Nanobody variants against an addiction module antidote protein

A lone tyrosine sits among methionines, alanines and acidic residues on the largely helical site considered here. The target is an addiction module antidote protein, and the binder is a nanobody. All structures and binding effects below are computed, and none is measured.

Target sequence: MKRHDDAVVEMLRQDPGMALDYLRAAFDELDEQGGEAAFLMALRHVVEAQGGMAVVAERAKVSRESLYRALSPKGNPTLRTMTAVIKATGIQFHDLMHVH

Starting nanobody: QVQLVESGGGLVQPGGSLRLSCAASGFTFSGAMFYWVRQPPGKGLEWVSGIFWSGGGTIYADSVEGRFTIIRDNDKKMVYLQMTSLKTEDTAVYYCAKGSFARPGDELDYEGQGTQVTVSS

Predicted starting complex, target first:
Amino acid sequence: MKRHDDAVVEMLRQDPGMALDYLRAAFDELDEQGGEAAFLMALRHVVEAQGGMAVVAERAKVSRESLYRALSPKGNPTLRTMTAVIKATGIQFHDLMHVH
Amino acid sequence: QVQLVESGGGLVQPGGSLRLSCAASGFTFSGAMFYWVRQPPGKGLEWVSGIFWSGGGTIYADSVEGRFTIIRDNDKKMVYLQMTSLKTEDTAVYYCAKGSFARPGDELDYEGQGTQVTVSS
Repeated sequence: MKRHDDAVVEMLRQDPGMALDYLRAAFDELDEQGGEAAFLMALRHVVEAQGGMAVVAERAKVSRESLYRALSPKGNPTLRTMTAVIKATGIQFHDLMHVH
Repeated sequence: QVQLVESGGGLVQPGGSLRLSCAASGFTFSGAMFYWVRQPPGKGLEWVSGIFWSGGGTIYADSVEGRFTIIRDNDKKMVYLQMTSLKTEDTAVYYCAKGSFARPGDELDYEGQGTQVTVSS
């Protein structure tokens, strides 16, 4: 049986243009219970769809290990790390604040 | 307050069809992602299908792909699960869930009691 995470990553690979909308949906829920962890995992899905941790870590100029820890339910990345990772996926951080 | 209310379940024969409905309120519907999860008798929750806000981004569990279709109607604030070619293993309580797709199906918040689908010869 296909895991949910794998299905999301596959869909994002097939339609890369949806990454912004996916992250916006997660961003809109940041203040909800568990919303921070959910956002980090959503960003992990986008990272996996765009070449994986190694490729995105190189673009963002962070270590692969730091990226793995940051994009987990218990991650607590710095703002600098978050903006670098988001930008490495082709998205500007401020674009997450635009209402669709 | 997020509210999701499922309906449309029932008893059907194998090979039959059924459409489940999910009425949504308490949030911006057009920007949300939705999915269906189910709990077969004596088993834990398993995810079934999901739909992104655009309506073109859908995902399906392997066991239902080709037989089930998830649909959203932004005007009516409804999500549907069109089920065809139903099998006895599709018997379960079906729940509608809202989320960011970042959480596994068994970690979702669920509203209401779900809707029972029973496929029996």

Residues are numbered sequentially along each chain, without an antibody numbering scheme. Each trial mutates the incumbent, meaning the best nanobody so far.

Trial 1. Trp53 to Arg is made in the starting design, whose placement on the target is too uncertain to assign contacts. Of the two, the variant is by far the better predicted binder, and it becomes the incumbent. Arg53 forms salt bridges with target Asp21 and Asp28 and rests against Ala25. A long cation between two acids probably helps fix the nanobody's position.

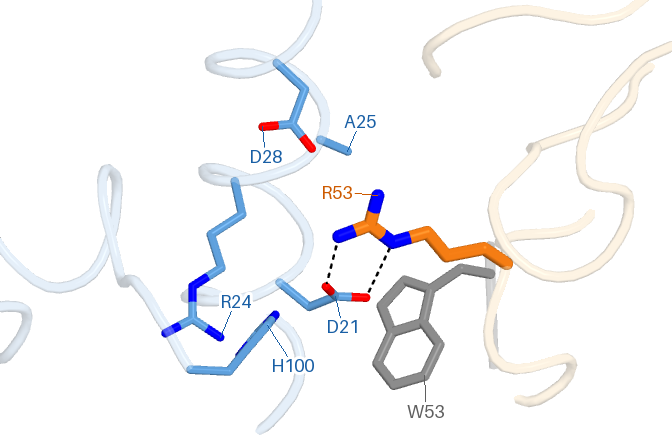
Trp53 to Arg, with the old side chain gray, the new one orange, and target Asp21, Arg24, Ala25 and Asp28 blue. These views use one predicted model apiece and draw its polar contacts as dashes; some don't hold up in repeat predictions, and the text doesn't count them.

Trial 2. Ile59 to Leu comes with Pro104 to Tyr. Ile59 lies against target Ala7, Val8 and Met11, while Pro104 grazes target His4. The predicted outcome against the incumbent is a large loss. Neither new residue keeps a stable contact, and the nanobody shifts, losing its hydrogen bond to target His4 and salt bridge with Lys2. Either mutation could be responsible.

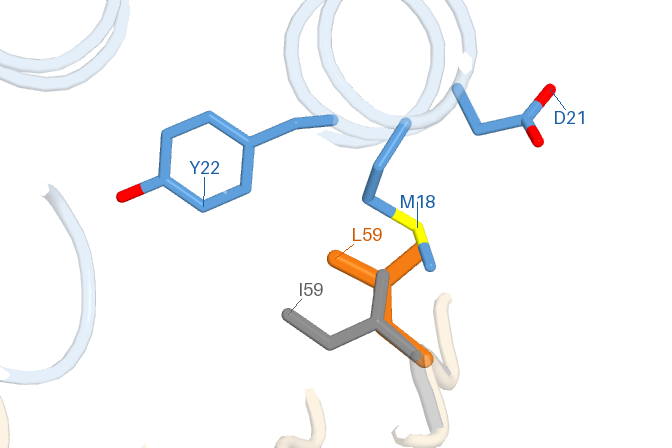
Ile59 to Leu, with the old binder overlaid on the new pose and target Met18, Asp21 and Tyr22 drawn.

Trial 3. Phe101 to Ile replaces a ring that contacts target Val8, Met11 and Tyr22. The variant's predicted affinity decreases. Ile101 keeps target Tyr22 but otherwise moves to Ala25, Ala26, Glu29 and Ala38, and binder Arg53 loses its bridge to target Asp21. The branched side chain seems a poorer match for the Val8 and Met11 patch.

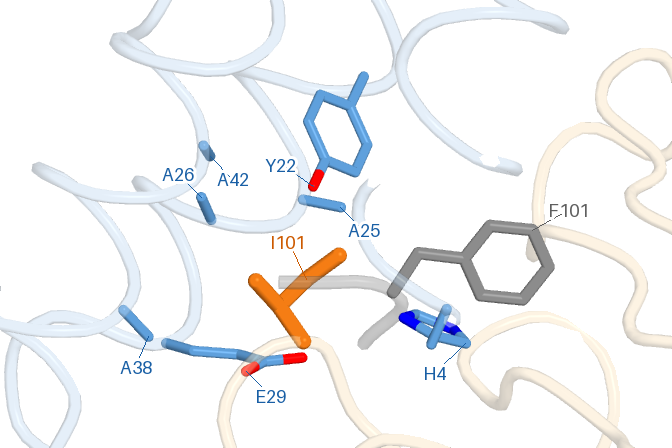
Phe101 to Ile, with target Tyr22, Ala25, Ala26, Glu29 and Ala38.

Trial 4. Tyr35 to Asn is paired with Arg103 to Ser. Tyr35 hydrogen-bonds to target His4, while Arg103 bridges to target Glu29, bonds to the Gln33 backbone and touches Ala38. The prediction is a far poorer binder than the incumbent. In a shifted pose, Asn35 only brushes target His4 and Ser103 disengages. New salt bridges from binder Lys98 to target Glu29 and Glu32 apparently cannot compensate for shortening both side chains.

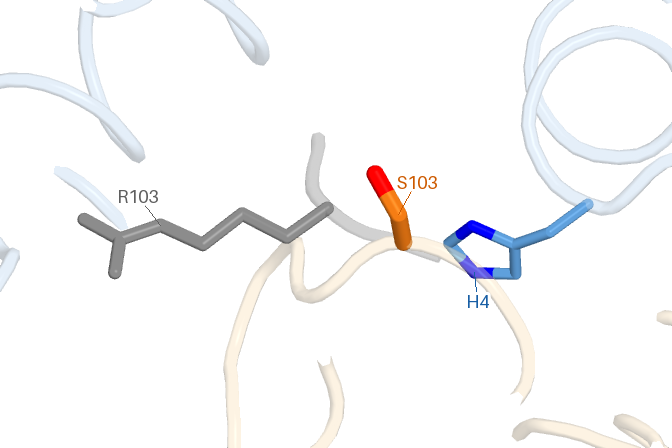
Arg103 to Ser, with the old binder overlaid on the new pose and target His4 drawn.

Trial 5. Ser100 to His changes a residue that just reaches target Glu29. The complex is expected to form more readily, and the mutation is kept. His100 lies against target Tyr22, Ala25 and Ala26 and hydrogen-bonds to the backbone of Tyr22 and Ala26. A polar ring probably fills space that serine leaves empty, outweighing the lost bridge from binder Arg53 to target Asp28.

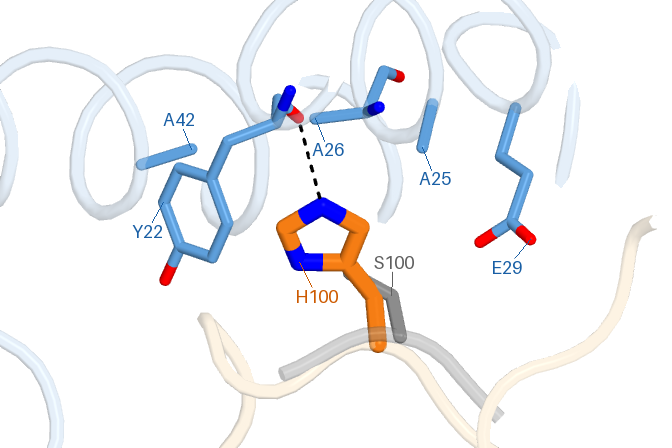
Ser100 to His, with target Tyr22, Ala25, Ala26 and Glu29.

Trial 6. Ser30 to Asp accompanies His100 to Phe. Ser30 has no lasting contact, whereas His100 engages target Tyr22, Ala25 and Ala26. The variant greatly underperforms the incumbent in the prediction. Asp30 stays unengaged, and Phe100 merely skims target Glu29. Phenylalanine's inability to make the side-chain hydrogen bonds is a plausible cause, though the added charge may also matter.

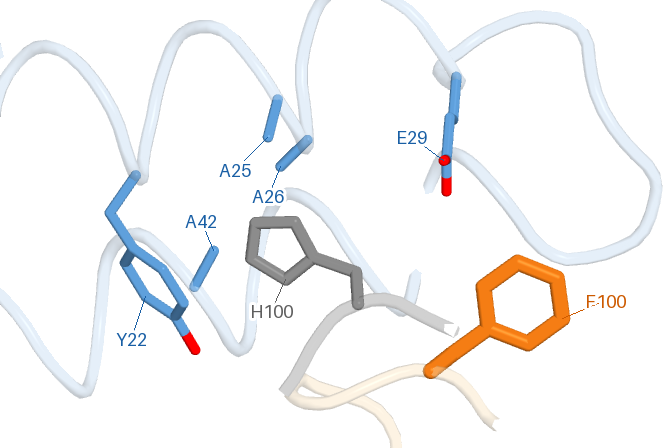
His100 to Phe, with target Tyr22, Ala25, Ala26 and Glu29.

Trial 7. Ala102 to Leu enlarges a side chain lying against target Ala38, Met41 and Ala42. Between variant and incumbent, the incumbent is much the better predicted binder. The nanobody shifts, leaving Leu102 in glancing contact with target His4, Asp5 and Met41. Leucine's particular shape may not fit where the methyl group sits.

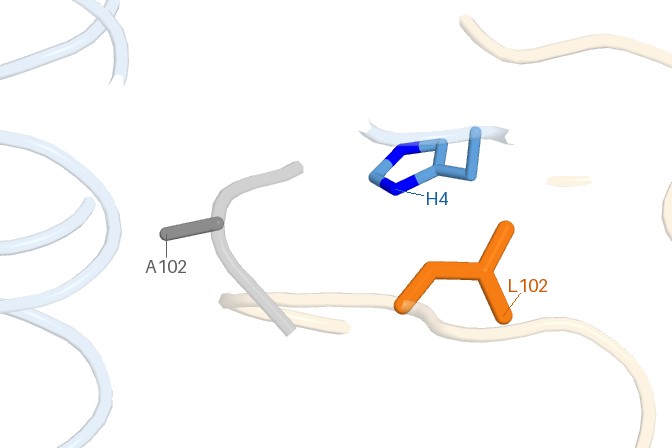
Ala102 to Leu, with the old binder overlaid on the new pose and target His4 drawn.

Trial 8. Phe101 to Asp alters the residue that contacts target Val8, Met11 and Tyr22 and, in this incumbent, bonds through its backbone to His4. The computed result for binding is a large loss. The variant cannot be placed reliably, so its contacts are unknown. A small, charged side chain is probably ill suited to this hydrophobic patch.

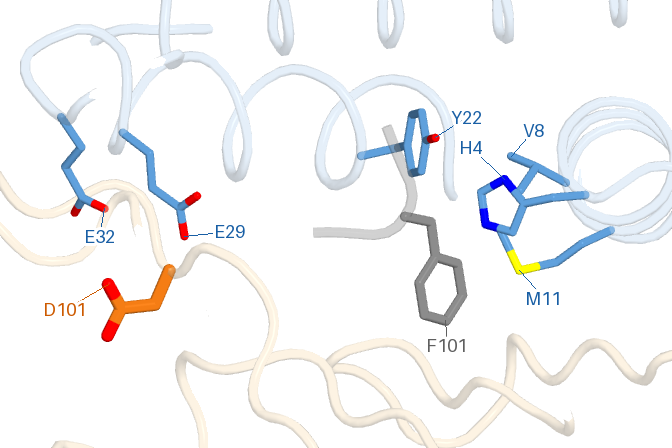
Phe101 to Asp, with the variant overlaid on the earlier pose and target His4, Val8, Met11 and Tyr22 drawn.

Trial 9. His100 to Tyr is combined with Gly105 to Val. His100 touches target Tyr22, Ala25 and Ala26, and Gly105 has no regular partner. Predicted affinity increases, so both mutations carry forward. Tyr100 retains both hydrogen bonds to the target backbone and also reaches Ala42, Val105 meets target His4, and binder Arg53 regains target Asp28. Added packing may explain the gain, but the two contributions cannot be separated.

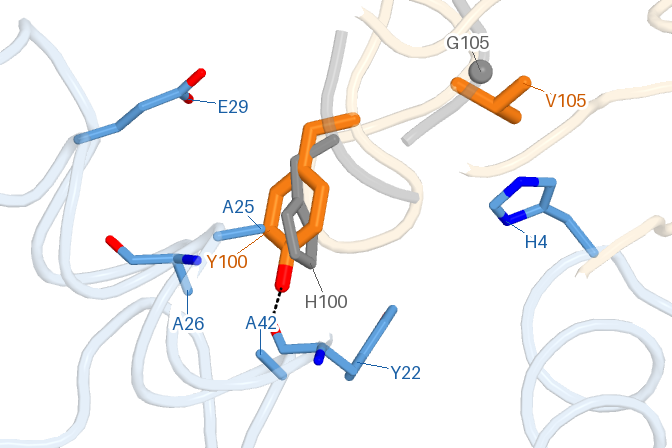
His100 to Tyr and Gly105 to Val, with target His4, Tyr22, Ala25, Ala26 and Ala42.

Trial 10. Phe52 to Leu replaces a ring spanning target Met18, Asp21, Tyr22 and Ala25. The variant is predicted to bind far more poorly than the incumbent. Leu52 keeps target Met18 and Tyr22 and gains Met11, but gives up Asp21 and Ala25. With these neighbouring binder residues, the broader ring may cover the helix better.

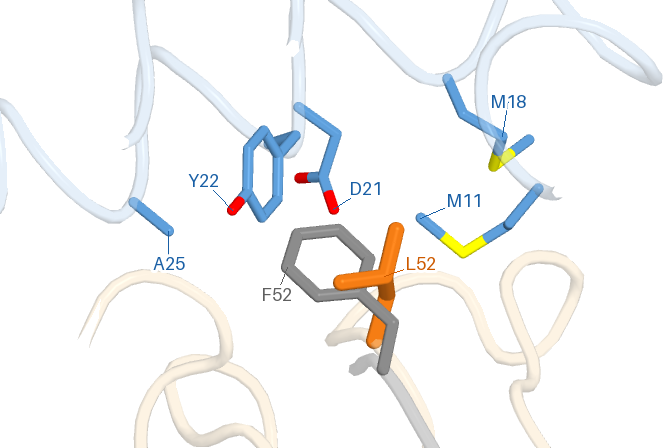
Phe52 to Leu, with target Met11, Met18, Asp21, Tyr22 and Ala25.

Trial 11. Phe101 to Tyr adds a hydroxyl to the ring beside target Val8, Met11 and Tyr22. The complex is expected to form much less readily. Tyr101 leaves target Val8 and Met11, contacting Tyr22 and Ala25 and making a backbone hydrogen bond to Glu29. The nonpolar patch probably accommodates the hydroxyl badly.

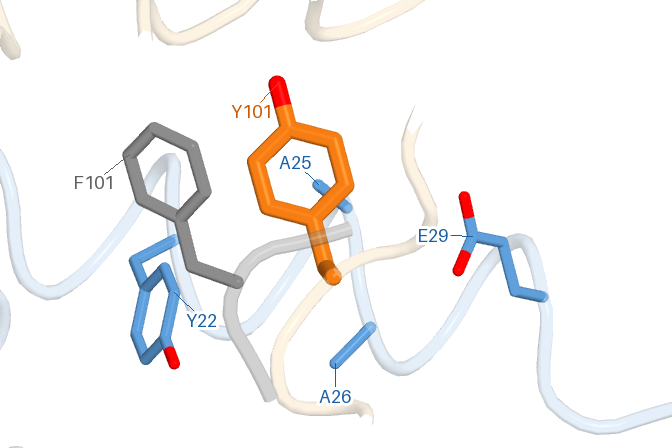
Phe101 to Tyr, with the old binder overlaid on the new pose and target Tyr22, Ala25, Ala26 and Glu29 drawn.

Trial 12. Ala102 to Trp changes the residue facing target Ala38, Met41 and Ala42. The variant is predicted to perform about like the incumbent, which stays. Trp102 keeps those contacts and adds target Tyr22, Ala25 and Ala26, but binder Tyr100 loses its hold on Tyr22 and Ala25. The exchange seems to cancel out, and it suggests that bulk alone does not explain the leucine result.

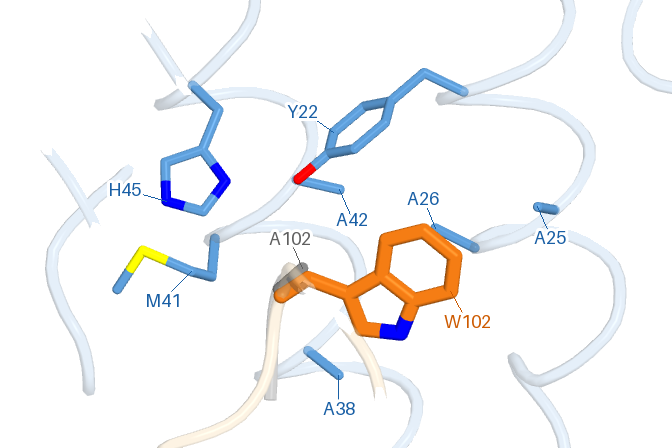
Ala102 to Trp, with target Tyr22, Ala25, Ala26, Ala38, Met41 and Ala42.

Trial 13. Phe52 to Ser replaces the ring on target Met18, Asp21, Tyr22 and Ala25. Of the two designs, the incumbent is the better predicted binder by a wide margin. Ser52 touches target Met18 and hydrogen-bonds to Asp15, while binder Arg53 loses target Ala25 and Asp28. The polar contact probably cannot replace the missing hydrophobic surface.

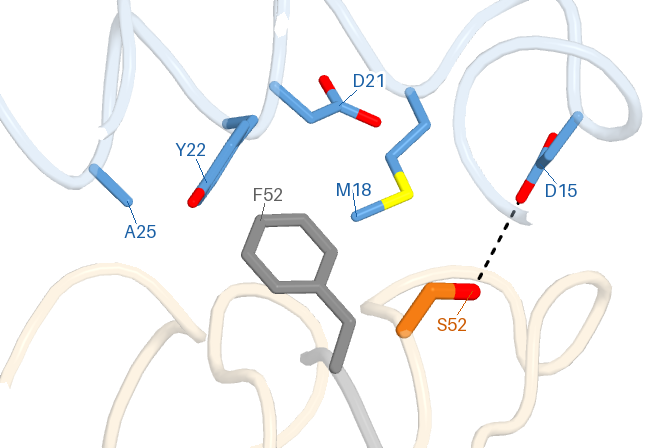
Phe52 to Ser, with target Asp15, Met18, Asp21, Tyr22 and Ala25.

Trial 14. Phe101 to Trp enlarges the ring against target Val8, Met11 and Tyr22. Relative to the incumbent, the modelled outcome is a large loss. Trp101 touches the same residues, so the contacts do not explain the result.

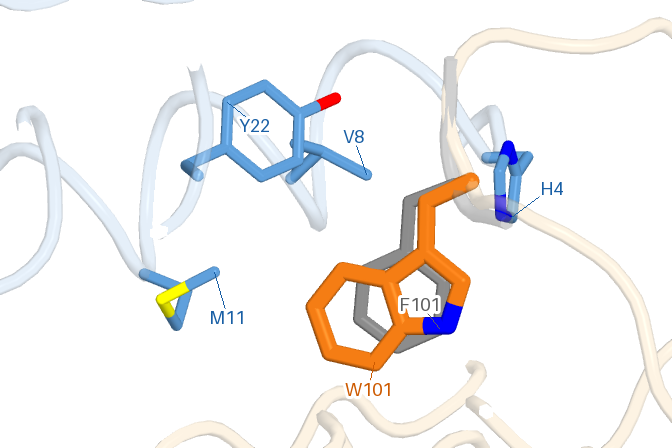
Phe101 to Trp, with target His4, Val8, Met11 and Tyr22.

Trial 15. Phe101 to Ile returns, now in a binder carrying Tyr100 and Val105, where the ring still meets target Val8, Met11 and Tyr22. Computed affinity decreases. Ile101 again trades target Val8 and Met11 for Ala25, Ala26 and Glu29, and binder Tyr100 loses its bond to the target Tyr22 backbone. The two neighbours may be competing for one surface.

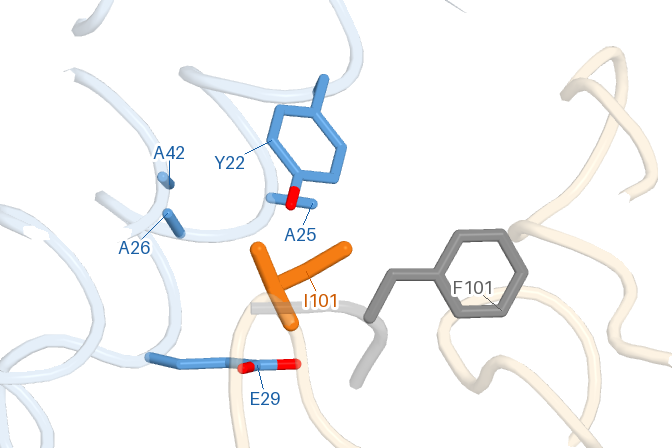
Phe101 to Ile, with the old binder overlaid on the new pose and target Tyr22, Ala25, Ala26 and Glu29 drawn.

Trial 16. Met33 to Glu, Phe34 to Met, Phe52 to Leu and Tyr100 to His come together. Met33 grazes target Ala25, and Phe34 has no consistent contact. Phe52 covers target Met18, Asp21, Tyr22 and Ala25, while Tyr100 meets target Tyr22, Ala25, Ala26 and Ala42. The prediction is a better binder than the incumbent, and all four are kept. Leu52 contacts target Met11, Met18 and Tyr22, His100 bonds to the target Tyr22 backbone, and Met34 stays unengaged. Glu33 lies near target Asp21, a normally unfavorable pairing of like charges. These contacts do not explain the gain, but since Leu52 alone fares far worse, its effect appears to depend on the accompanying mutations.

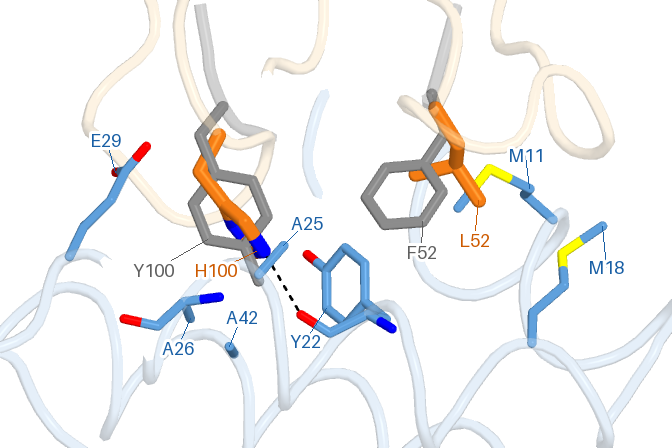
Tyr100 to His and Phe52 to Leu, with target Met11, Met18, Tyr22, Ala25 and Ala26.

The trial 16 variant is the best overall, with a confidently modelled interface and far better predicted binding than the start.

Final nanobody: QVQLVESGGGLVQPGGSLRLSCAASGFTFSGAEMYWVRQPPGKGLEWVSGILRSGGGTIYADSVEGRFTIIRDNDKKMVYLQMTSLKTEDTAVYYCAKGHFARPVDELDYEGQGTQVTVSS

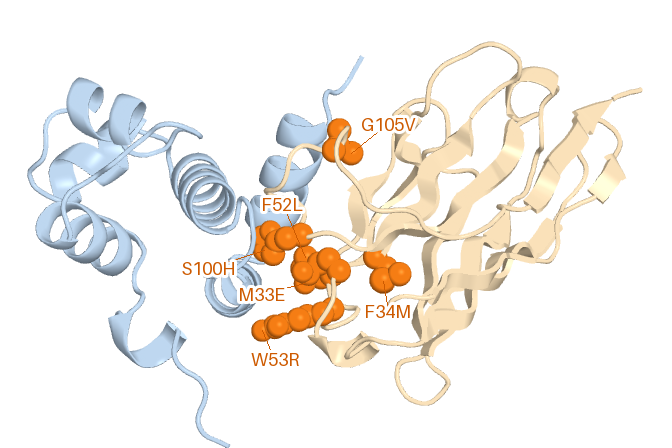
The whole final complex, with the target pale blue, the binder pale orange and side chains that differ from the start as orange spheres.

The predictions favor a binder that surrounds target Tyr22 with close packing and flanks it with positive charge. Binder Arg53 pairs with target Asp21 and Asp28, and binder Arg103 with target Glu29. Binder position 101 prefers Phe against target Val8 and Met11, while position 100 suits a ring that can hydrogen-bond, His or Tyr. Position 52 needs a hydrophobic side chain, either Phe or, in the final combination, Leu. Ala suffices at 102, where Trp is tolerated.

Binder Tyr35, Trp47, Ile59 and Val105 cover the target stretch from His4 to Met11, and binder Asp62 and Glu65 engage target Lys2, although none of these is tested alone. The predictions argue against Ile, Asp, Tyr or Trp at binder position 101, Leu at 102 and Ser at 52, and against shortening Tyr35 and Arg103 together.